Target: MTDEVRPEVIKKTQDLLGKYFKKPPLTEKLLRKPPFRFLHDIITAIIKETGFLKGLFTDEELNSDNIKDKEGKLAFLTKLIDVVKLISGANLTVRASKIVSGQEPTKTNELLQAIGKALDKK
Starting nanobody: QVQLQESGGGLVQAGGSLRLSCAASGYTLSILDNGWYRQAPGKEREFVAAIRTDGSTSYADSVKGRFTISRDNAKNTVYLQMNSLKPEDTAVYYCAALLPLYGLRLYWGQGTQVTVSS

A model of the two together, with the target as the first chain:
């Protein structure tokens, strides 16, 4: 709650990503403070529905039941962030540790928006 | 299999310059998005710079204006020119390449140490 996400940021995330998958729903509540499971579901859905990011994660990493501790969540998110920073023109400052602790949700939304923009170019 | 080898690291005084090189084998770098990352002791690895297949570049705010990423396709090598170095630039620098063939694969070099003394 230390960094409120502005409504226009939430709508932008919904608009950029919502056209690529139906589940998980991109609710305002979840986008205001995205938990790890929600982000993992988004990535899994993107791979399934579009093929984007296919190959980046092992089958074990794509099963959320195998990612229960902080170290596993950090590893998943760090790999994702590293790749998105590399392929996007966006100046991302999001950090995996902040995502896991539920901090700086505006930066987490910016990560999701960069993924949506990368999908648009695909 | 892509293999990446960094070179050019070392000890340099603050205000000085270094040029890092990342030579690739196994694939042509011009078909890959390439980047540099760095990791200081006790800190998370951070993005430094990227050069994409279309030639576009991006930089972390902390290095913008001081660092330049470039690629020499004839030598299959990516460079990071580091000017106006500061002690906070001290880190192990890693070259990365993103291979899109048969799915995305992110490859890392072994790293090269850069130490900036005051």
């Amino acid at each position: 709650m230390t960094d409120e996400v502005r409504p226009e940021v939430i709508k932008k995330t919904q608009d950029l990503l919502g056209k690529y998958f139906k589940k998980p729903p991109l609710t305002e509540k979840l986008l205001r403070k995205p938990p790890f499971r929600f982000l993992h579901d988004i990535i899994t859905a993107i791979i399934k529905e579009t093929g984007f990011l296919k190959g980046l994660f092992t089958d074990e990493e794509l099963n959320s039941d195998n990612i229960k501790d902080k170290e596993g969540k950090l590893a998943f998110l760090t790999k994702l962030i590293d790749v998105v920073k590399l392929i996007s023109g966006a100046n991302l400052t999001v950090r995996a540790s902040k995502i896991v602790s539920g901090q700086e949700p505006t930066k987490t939304n910016e990560l999701l928006q960069a993924i949506g923009k990368a999908l648009d170019k695909k | 299999q892509v293999q990446l080898q960094e070179s050019g690291g070392g000890l340099v005084q603050a205000g000085g310059s270094l040029r890092l090189s990342c030579a690739a084998s196994g694939y042509t770098l011009s078909i890959l998005d390439n980047g540099w990352y760095r990791q200081a002791p006790g800190k998370e690895r951070e993005f430094v710079a990227a050069i994409r297949t279309d030639g576009s570049t991006s930089y972390a705010d902390s290095v913008k204006g001081r660092f330049t990423i470039s690629r020499d396709n004839a030598k299959n090598t990516v460079y990071l020119q580091m000017n106006s170095l500061k002690p906070e630039d001290t880190a192990v620098y890693y070259c990365a390449a993103l291979l899109p063939l048969y799915g995305l694969r992110l490859y890392w070099g072994q790293g090269t140490q850069v130490t900036v003394s005051s």

The target is TRAF3-interacting protein 1 from Neoptera, possibly one domain of it. The binder is a nanobody of 118 residues, numbered here sequentially along the chain. Structures and binding effects alike are computed, so nothing below should be read as an experimental finding.

The site on the target combines a helix carrying D82, V83, K85, L86 and I87 with two loops, one running from G51 to L56 and the other including S88, G89 and N91. It offers greasy side chains (F52, L53, L56, V83, L86, I87) beside charged ones (K54, D82, K85, R95).

In the starting model, the binder's CDR3 covers much of the greasy part. L98 lies against the target's V83 and L86, L106 against V83, and L104 against L53, while the backbone of L104 hydrogen-bonds to the backbone of K54 and L56. In CDR2, A50 sits on L86, and the side chain of R52 hydrogen-bonds to the backbone of L86 and S88 and rests on I87. D33 in CDR1 also meets L86. The binder's framework adds a salt bridge from R45 to D82 and another from E44 to R95, a hydrogen bond from D61 to N91, and contacts from Y37 and W108 to D82 and from F47 to K85. This design is the first incumbent.

The first mutant carries S58->F/R105->I, in CDR2 and CDR3, and is predicted to diminish binding strongly. In the incumbent, S58 lightly touches the target's S88 and R105 lightly touches G55. With both swaps the model finds no reliable placement for the binder, so there are no new contacts to compare. One possible reason is that phenylalanine is too bulky beside S88. The incumbent stays.

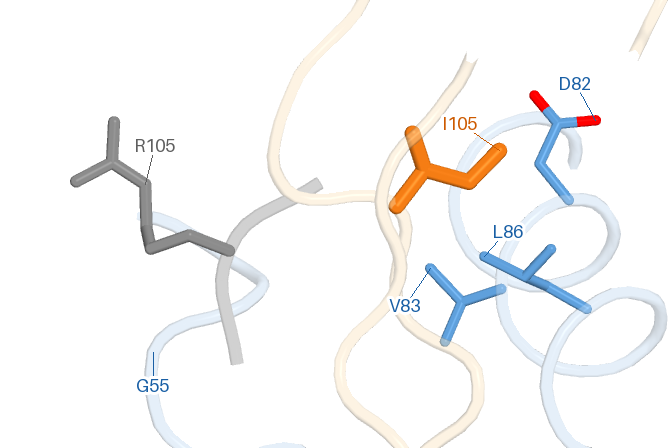
R105->I in the first mutant, laid onto the earlier design's pose, near target residues G55, D82, V83 and L86; the old side chain is gray, the new one orange and the target's residues blue. The close-ups each come from a single predicted structure, whose polar contacts are dashed; the text counts only contacts that most of the models share.

The second mutant pairs R52->Y in CDR2 with L98->F in CDR3, and computed binding goes down by a wide margin. R52 had been hydrogen-bonding to the backbone of L86 and S88, and L98 had been covering V83 and L86. Again no trustworthy pose emerges. Tyrosine lacks arginine's charge and its several N-H groups, which may matter here, though the pair leaves the blame undivided. The incumbent is unchanged.

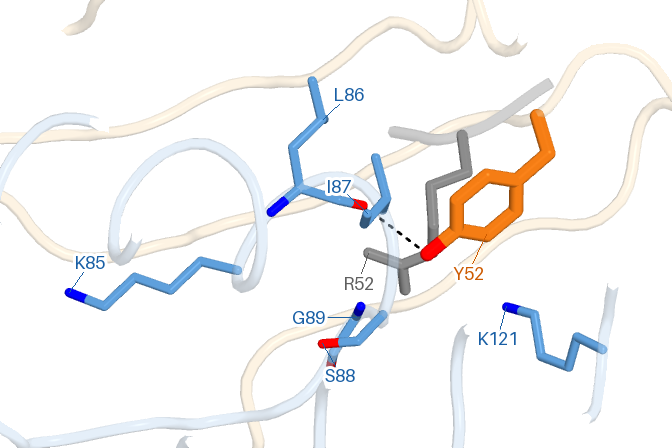
R52->Y near target residues K85, L86, I87, S88, G89 and K121.

Next comes R105->Y/L106->T, both in CDR3, which is predicted to diminish binding greatly. L106 had been resting on the target's V83, while R105 only brushed G55. The model cannot place this mutant with confidence either. Threonine is smaller and more polar than leucine, so it probably offers V83 a poorer greasy partner. The starting design remains the incumbent.

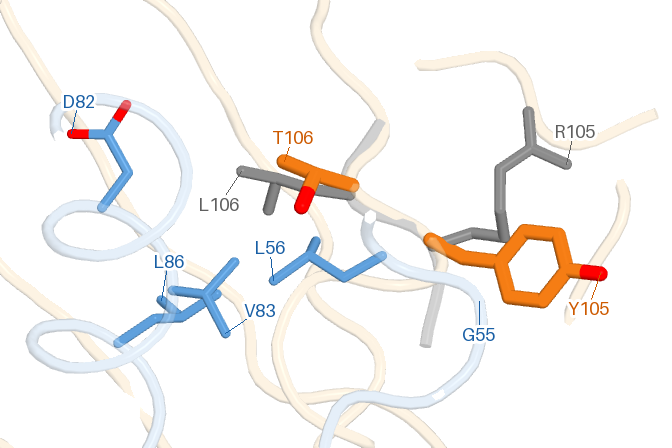
R105->Y and L106->T, laid onto the earlier design's pose, near target residues G55, L56, D82, V83 and L86.

The mutant L29->S/L104->W, in CDR1 and CDR3, is predicted to boost binding, and it becomes the incumbent. Residue 29 has no steady contact with the target before or after. At 104, leucine had rested on L53 alone; tryptophan spreads over F52, L53, K54, L56 and I87. Its large aromatic surface plausibly suits this greasy patch, although L29->S was not tested apart from it.

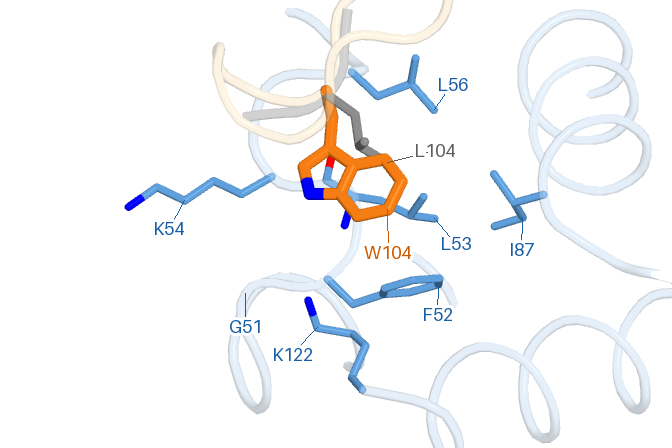
L104->W near target residues G51, F52, L53, K54, L56, I87 and K122.

From that design, R52->H/W104->E changes CDR2 and CDR3 together, and computed binding drops sharply. H52 makes only light contact with L86, I87 and G89, without arginine's hydrogen bonds. E104 keeps F52 and forms a salt bridge with the target's K122, but gives up L53, K54, L56 and I87. The new charge pair probably does not repay the lost greasy contact. The swaps are dropped.

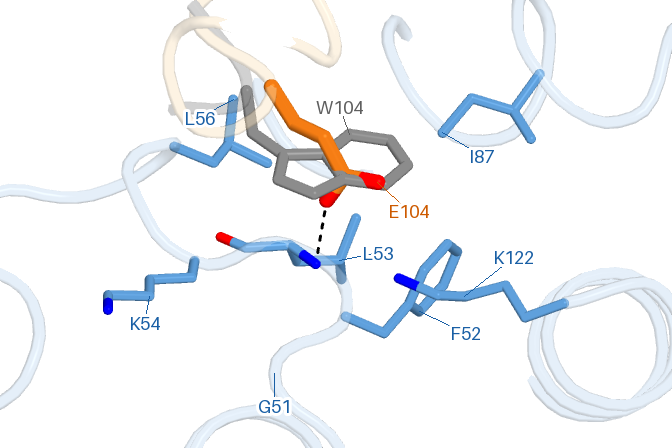
W104->E near target residues G51, F52, L53, K54, L56, I87 and K122.

With S30->R/G103->W, in CDR1 and CDR3, computed binding goes up, and this mutant is the new incumbent. R30, like S30, has no steady contact with the target. W103 now lies on K54 and G55, which glycine had only skimmed. Its neighbor W104 also reaches V83, and its backbone hydrogen-bonds to the backbone of K54 and L56. The added aromatic surface at 103 may help, but the two swaps were not separated.

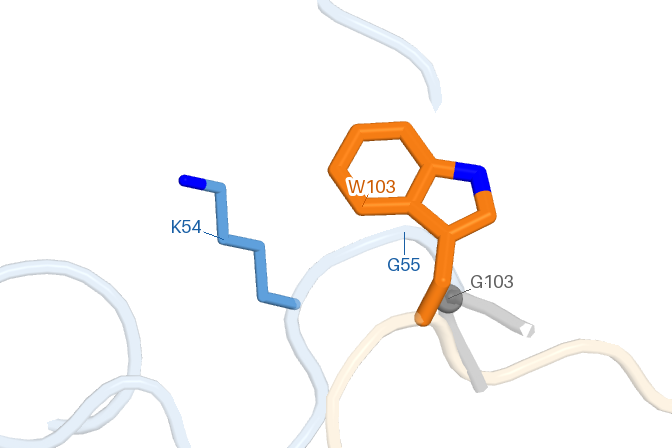
G103->W near target residues K54 and G55.

D33->E/L98->D, in CDR1 and CDR3, is predicted to diminish binding by a large amount. In the incumbent, D33 lightly meets I87, and L98 covers V83 and L86. The mutant has no dependable pose. Placing a negative charge at 98, against two greasy target residues, is a likely problem, but the effect of D33->E is unknown. The incumbent holds.

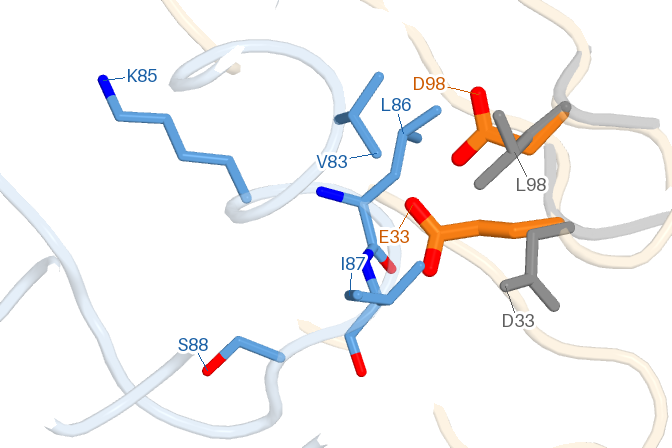
L98->D and D33->E, laid onto the earlier design's pose, near target residues V83, K85, L86, I87 and S88.

The mutant S58->L/Y102->R, in CDR2 and CDR3, sends computed binding far down. L58 gains contact with the target's G89, whereas R102 touches K54 as lightly as Y102 did. Meanwhile R52 loses its hydrogen bond to the backbone of L86. Bringing a second positive charge near K54 may be unfavorable. Neither swap is kept.

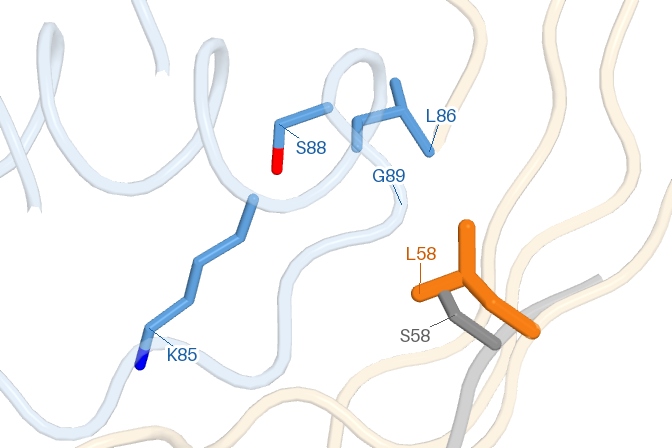
S58->L near target residues K85, L86, S88 and G89.

When G35->I in CDR1 is joined to R52->W in CDR2, the pair is predicted to diminish binding severely. G35 had only a light touch on L86; R52 had its hydrogen bonds to the backbone of L86 and S88 and its contact with I87. No reliable pose is found for the mutant. Tryptophan is large but uncharged, so it probably cannot stand in for arginine. The incumbent is retained.

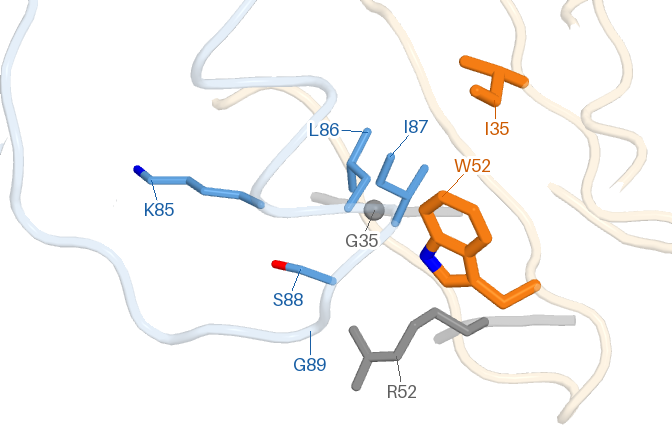
R52->W and G35->I near target residues K85, L86, I87, S88 and G89.

W103->G/W104->L returns both CDR3 positions to their starting residues, and computed binding falls steeply. G103 merely skims K54 and G55. L104 keeps L53 and L56 but leaves F52, K54, V83 and I87, and only the backbone hydrogen bond to K54 survives. Elsewhere, R52 loses its bond to S88 and L98 its contact with V83. The loss of aromatic surface fits the result, without showing which tryptophan matters more. Both tryptophans stay.

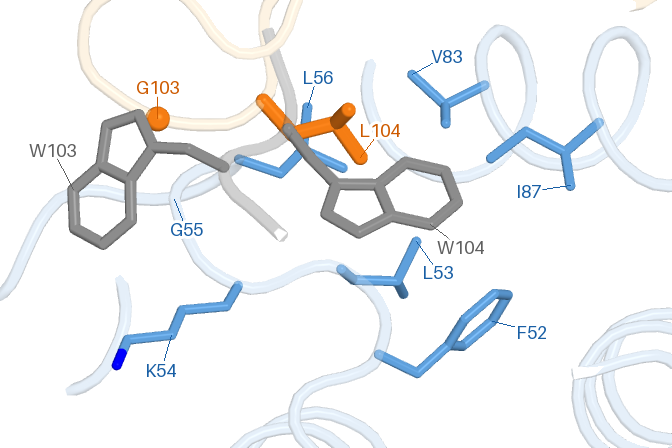
W104->L and W103->G near target residues F52, L53, K54, G55, L56, V83 and I87.

W104->Y/R105->L, again in CDR3, is also predicted to diminish binding greatly. Y104 keeps F52 and L53, along with the backbone hydrogen bonds to K54 and L56, but its side chain no longer covers K54, L56, V83 or I87. W103 also leaves G55, while L105 touches G55 as lightly as R105 did. Tyrosine is aromatic but smaller and more polar than tryptophan, which may explain the lost coverage. The incumbent stands.

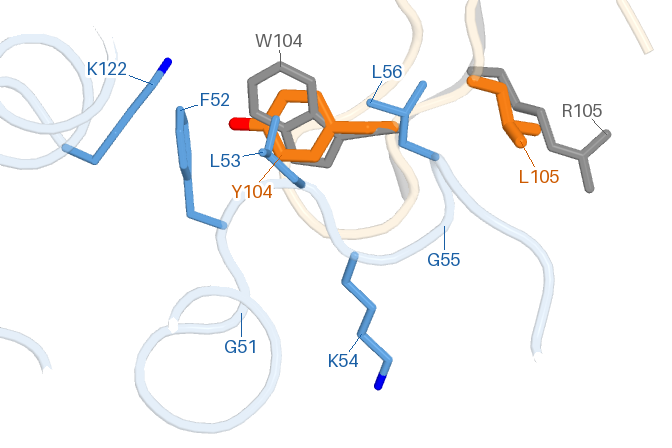
W104->Y and R105->L near target residues G51, F52, L53, K54, G55, L56 and K122.

D33->T/R52->N, in CDR1 and CDR2, makes computed binding go down, though less drastically than most of the losses so far. T33 gains contact with L86 and L98 gains I87, but N52 only grazes L86 and W103 moves off K54. Asparagine is shorter than arginine and uncharged, so the loss of R52's hydrogen bonds is a reasonable suspect. The swaps are not carried forward.

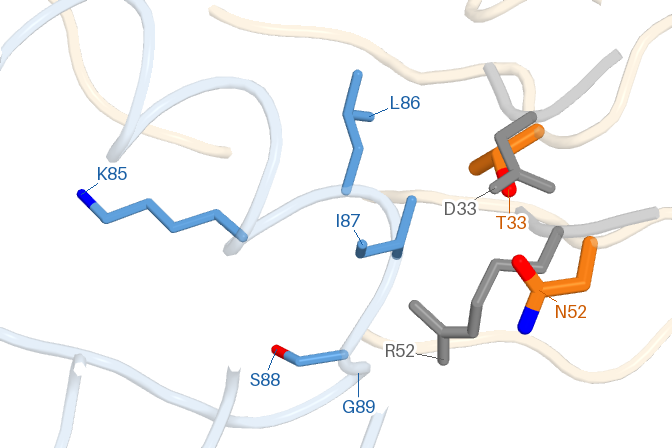
R52->N and D33->T near target residues K85, L86, I87, S88 and G89.

The mutant G35->I/Y102->T, in CDR1 and CDR3, is predicted to diminish binding strongly. I35 rests more fully on L86, and T102 lightly meets G51 instead of K54. The whole binder, however, settles in a different pose, so local contacts cannot explain the drop. The extra bulk at 35 may contribute to the shift. The incumbent is kept.

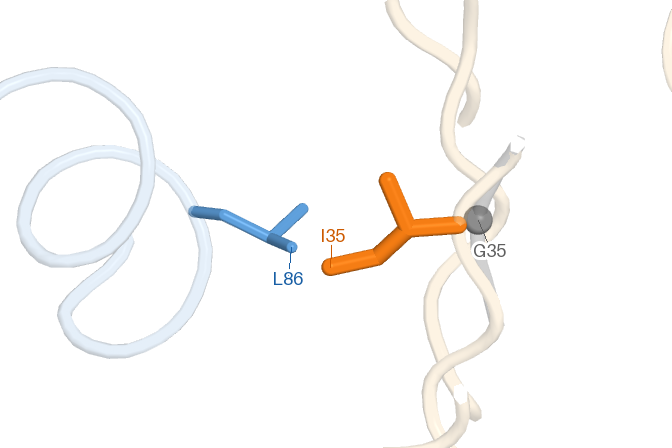
G35->I near target residue L86, with the old binder laid onto the new pose.

D33->T/S58->L, in CDR1 and CDR2, also brings a large fall in computed binding. It gains a good deal of contact: T33 hydrogen-bonds to the backbone of L86 and rests on its side chain, and L58 covers G89, A90 and N91. In exchange, A50 leaves L86, and R52 leaves I87 and trades its hydrogen bond to the backbone of L86 for one to that of I87. The contacts alone do not settle why the balance is so poor. The incumbent is unchanged.

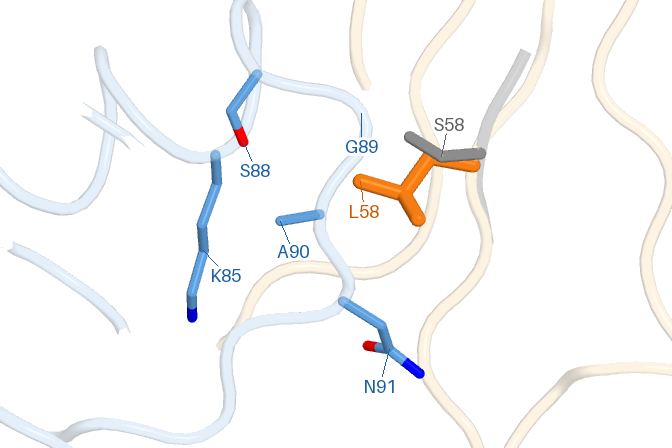
S58->L near target residues K85, S88, G89, A90 and N91.

T28->P/P100->W, in CDR1 and CDR3, is predicted to boost binding and becomes the incumbent. Neither position has a steady contact with the target before or after, and W103 even loses its firm hold on K54 and G55. The contacts therefore do not account for the gain; an effect on the binder's own loops is possible but unproven.

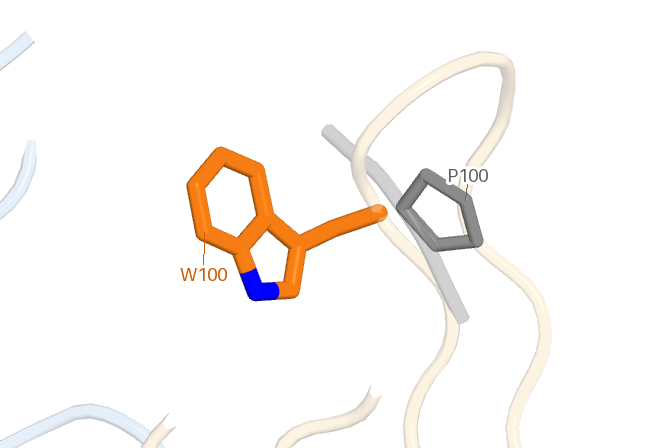
P100->W on the binder, with no target residue close enough to be drawn.

On this new background, W103->G/W104->L is tried again, and computed binding goes down, by less than before. W103 now only brushes K54, so G103 gives up little direct contact. L104 keeps its backbone hydrogen bonds to K54 and L56, but its side chain holds only L53, where tryptophan also covered F52, K54, L56, V83 and I87. That smaller greasy surface is the likeliest reason. The swaps are rejected.

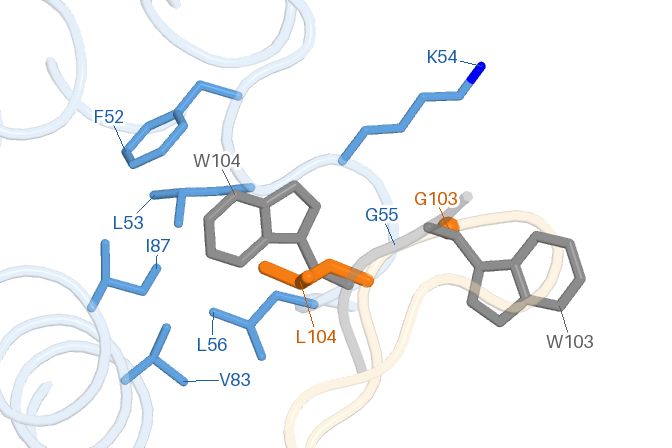
W104->L and W103->G near target residues F52, L53, K54, G55, L56, V83 and I87.

The best design overall is thus the mutant that added T28->P/P100->W to L29->S/L104->W and S30->R/G103->W. Its computed binding is far above that of the starting nanobody, and its interface is modelled with confidence.

Final design: QVQLQESGGGLVQAGGSLRLSCAASGYPSRILDNGWYRQAPGKEREFVAAIRTDGSTSYADSVKGRFTISRDNAKNTVYLQMNSLKPEDTAVYYCAALLWLYWWRLYWGQGTQVTVSS

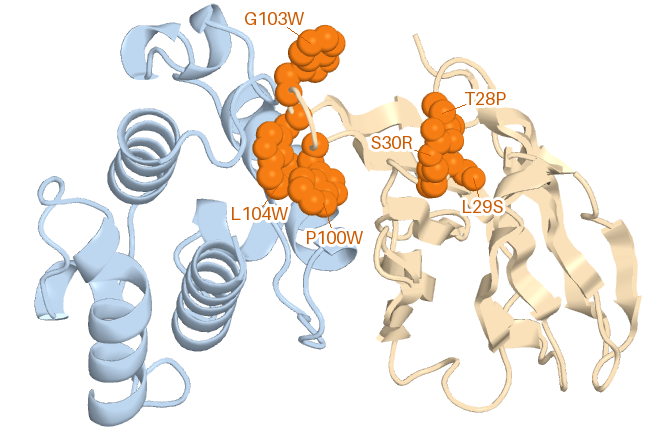
The whole final complex, with the target in pale blue, the binder in pale orange and the side chains that differ from the start as orange spheres.

The predictions favor a binder that sets a broad aromatic side chain into the target's greasy patch of F52, L53, L56, V83 and I87. Position 104 does this in the final design, and tryptophan there is favored over leucine, tyrosine or glutamate, though every comparison came with a second swap. Tryptophan at 103 appears in the best designs, but its own share is unclear. Around V83 and L86, leucine at 98 and 106 is worth keeping: phenylalanine or aspartate at 98 and threonine at 106 all sat in weaker mutants.

At 52, the target's exposed backbone at L86 seems to want a long, charged side chain that can hydrogen-bond. Arginine outlasted tyrosine, histidine, tryptophan and asparagine, again always in pairs. Bulk is best avoided at 58 and 35, where small residues were never bettered, and changes at 33, 102 and 105 brought no predicted gain. The framework contacts, including R45 with D82, F47 with K85 and D61 with N91, persist in the final model but were never tested. Finally, added contacts did not guarantee a better prediction, and T28->P/P100->W shows that a predicted gain can come from positions that do not touch the target.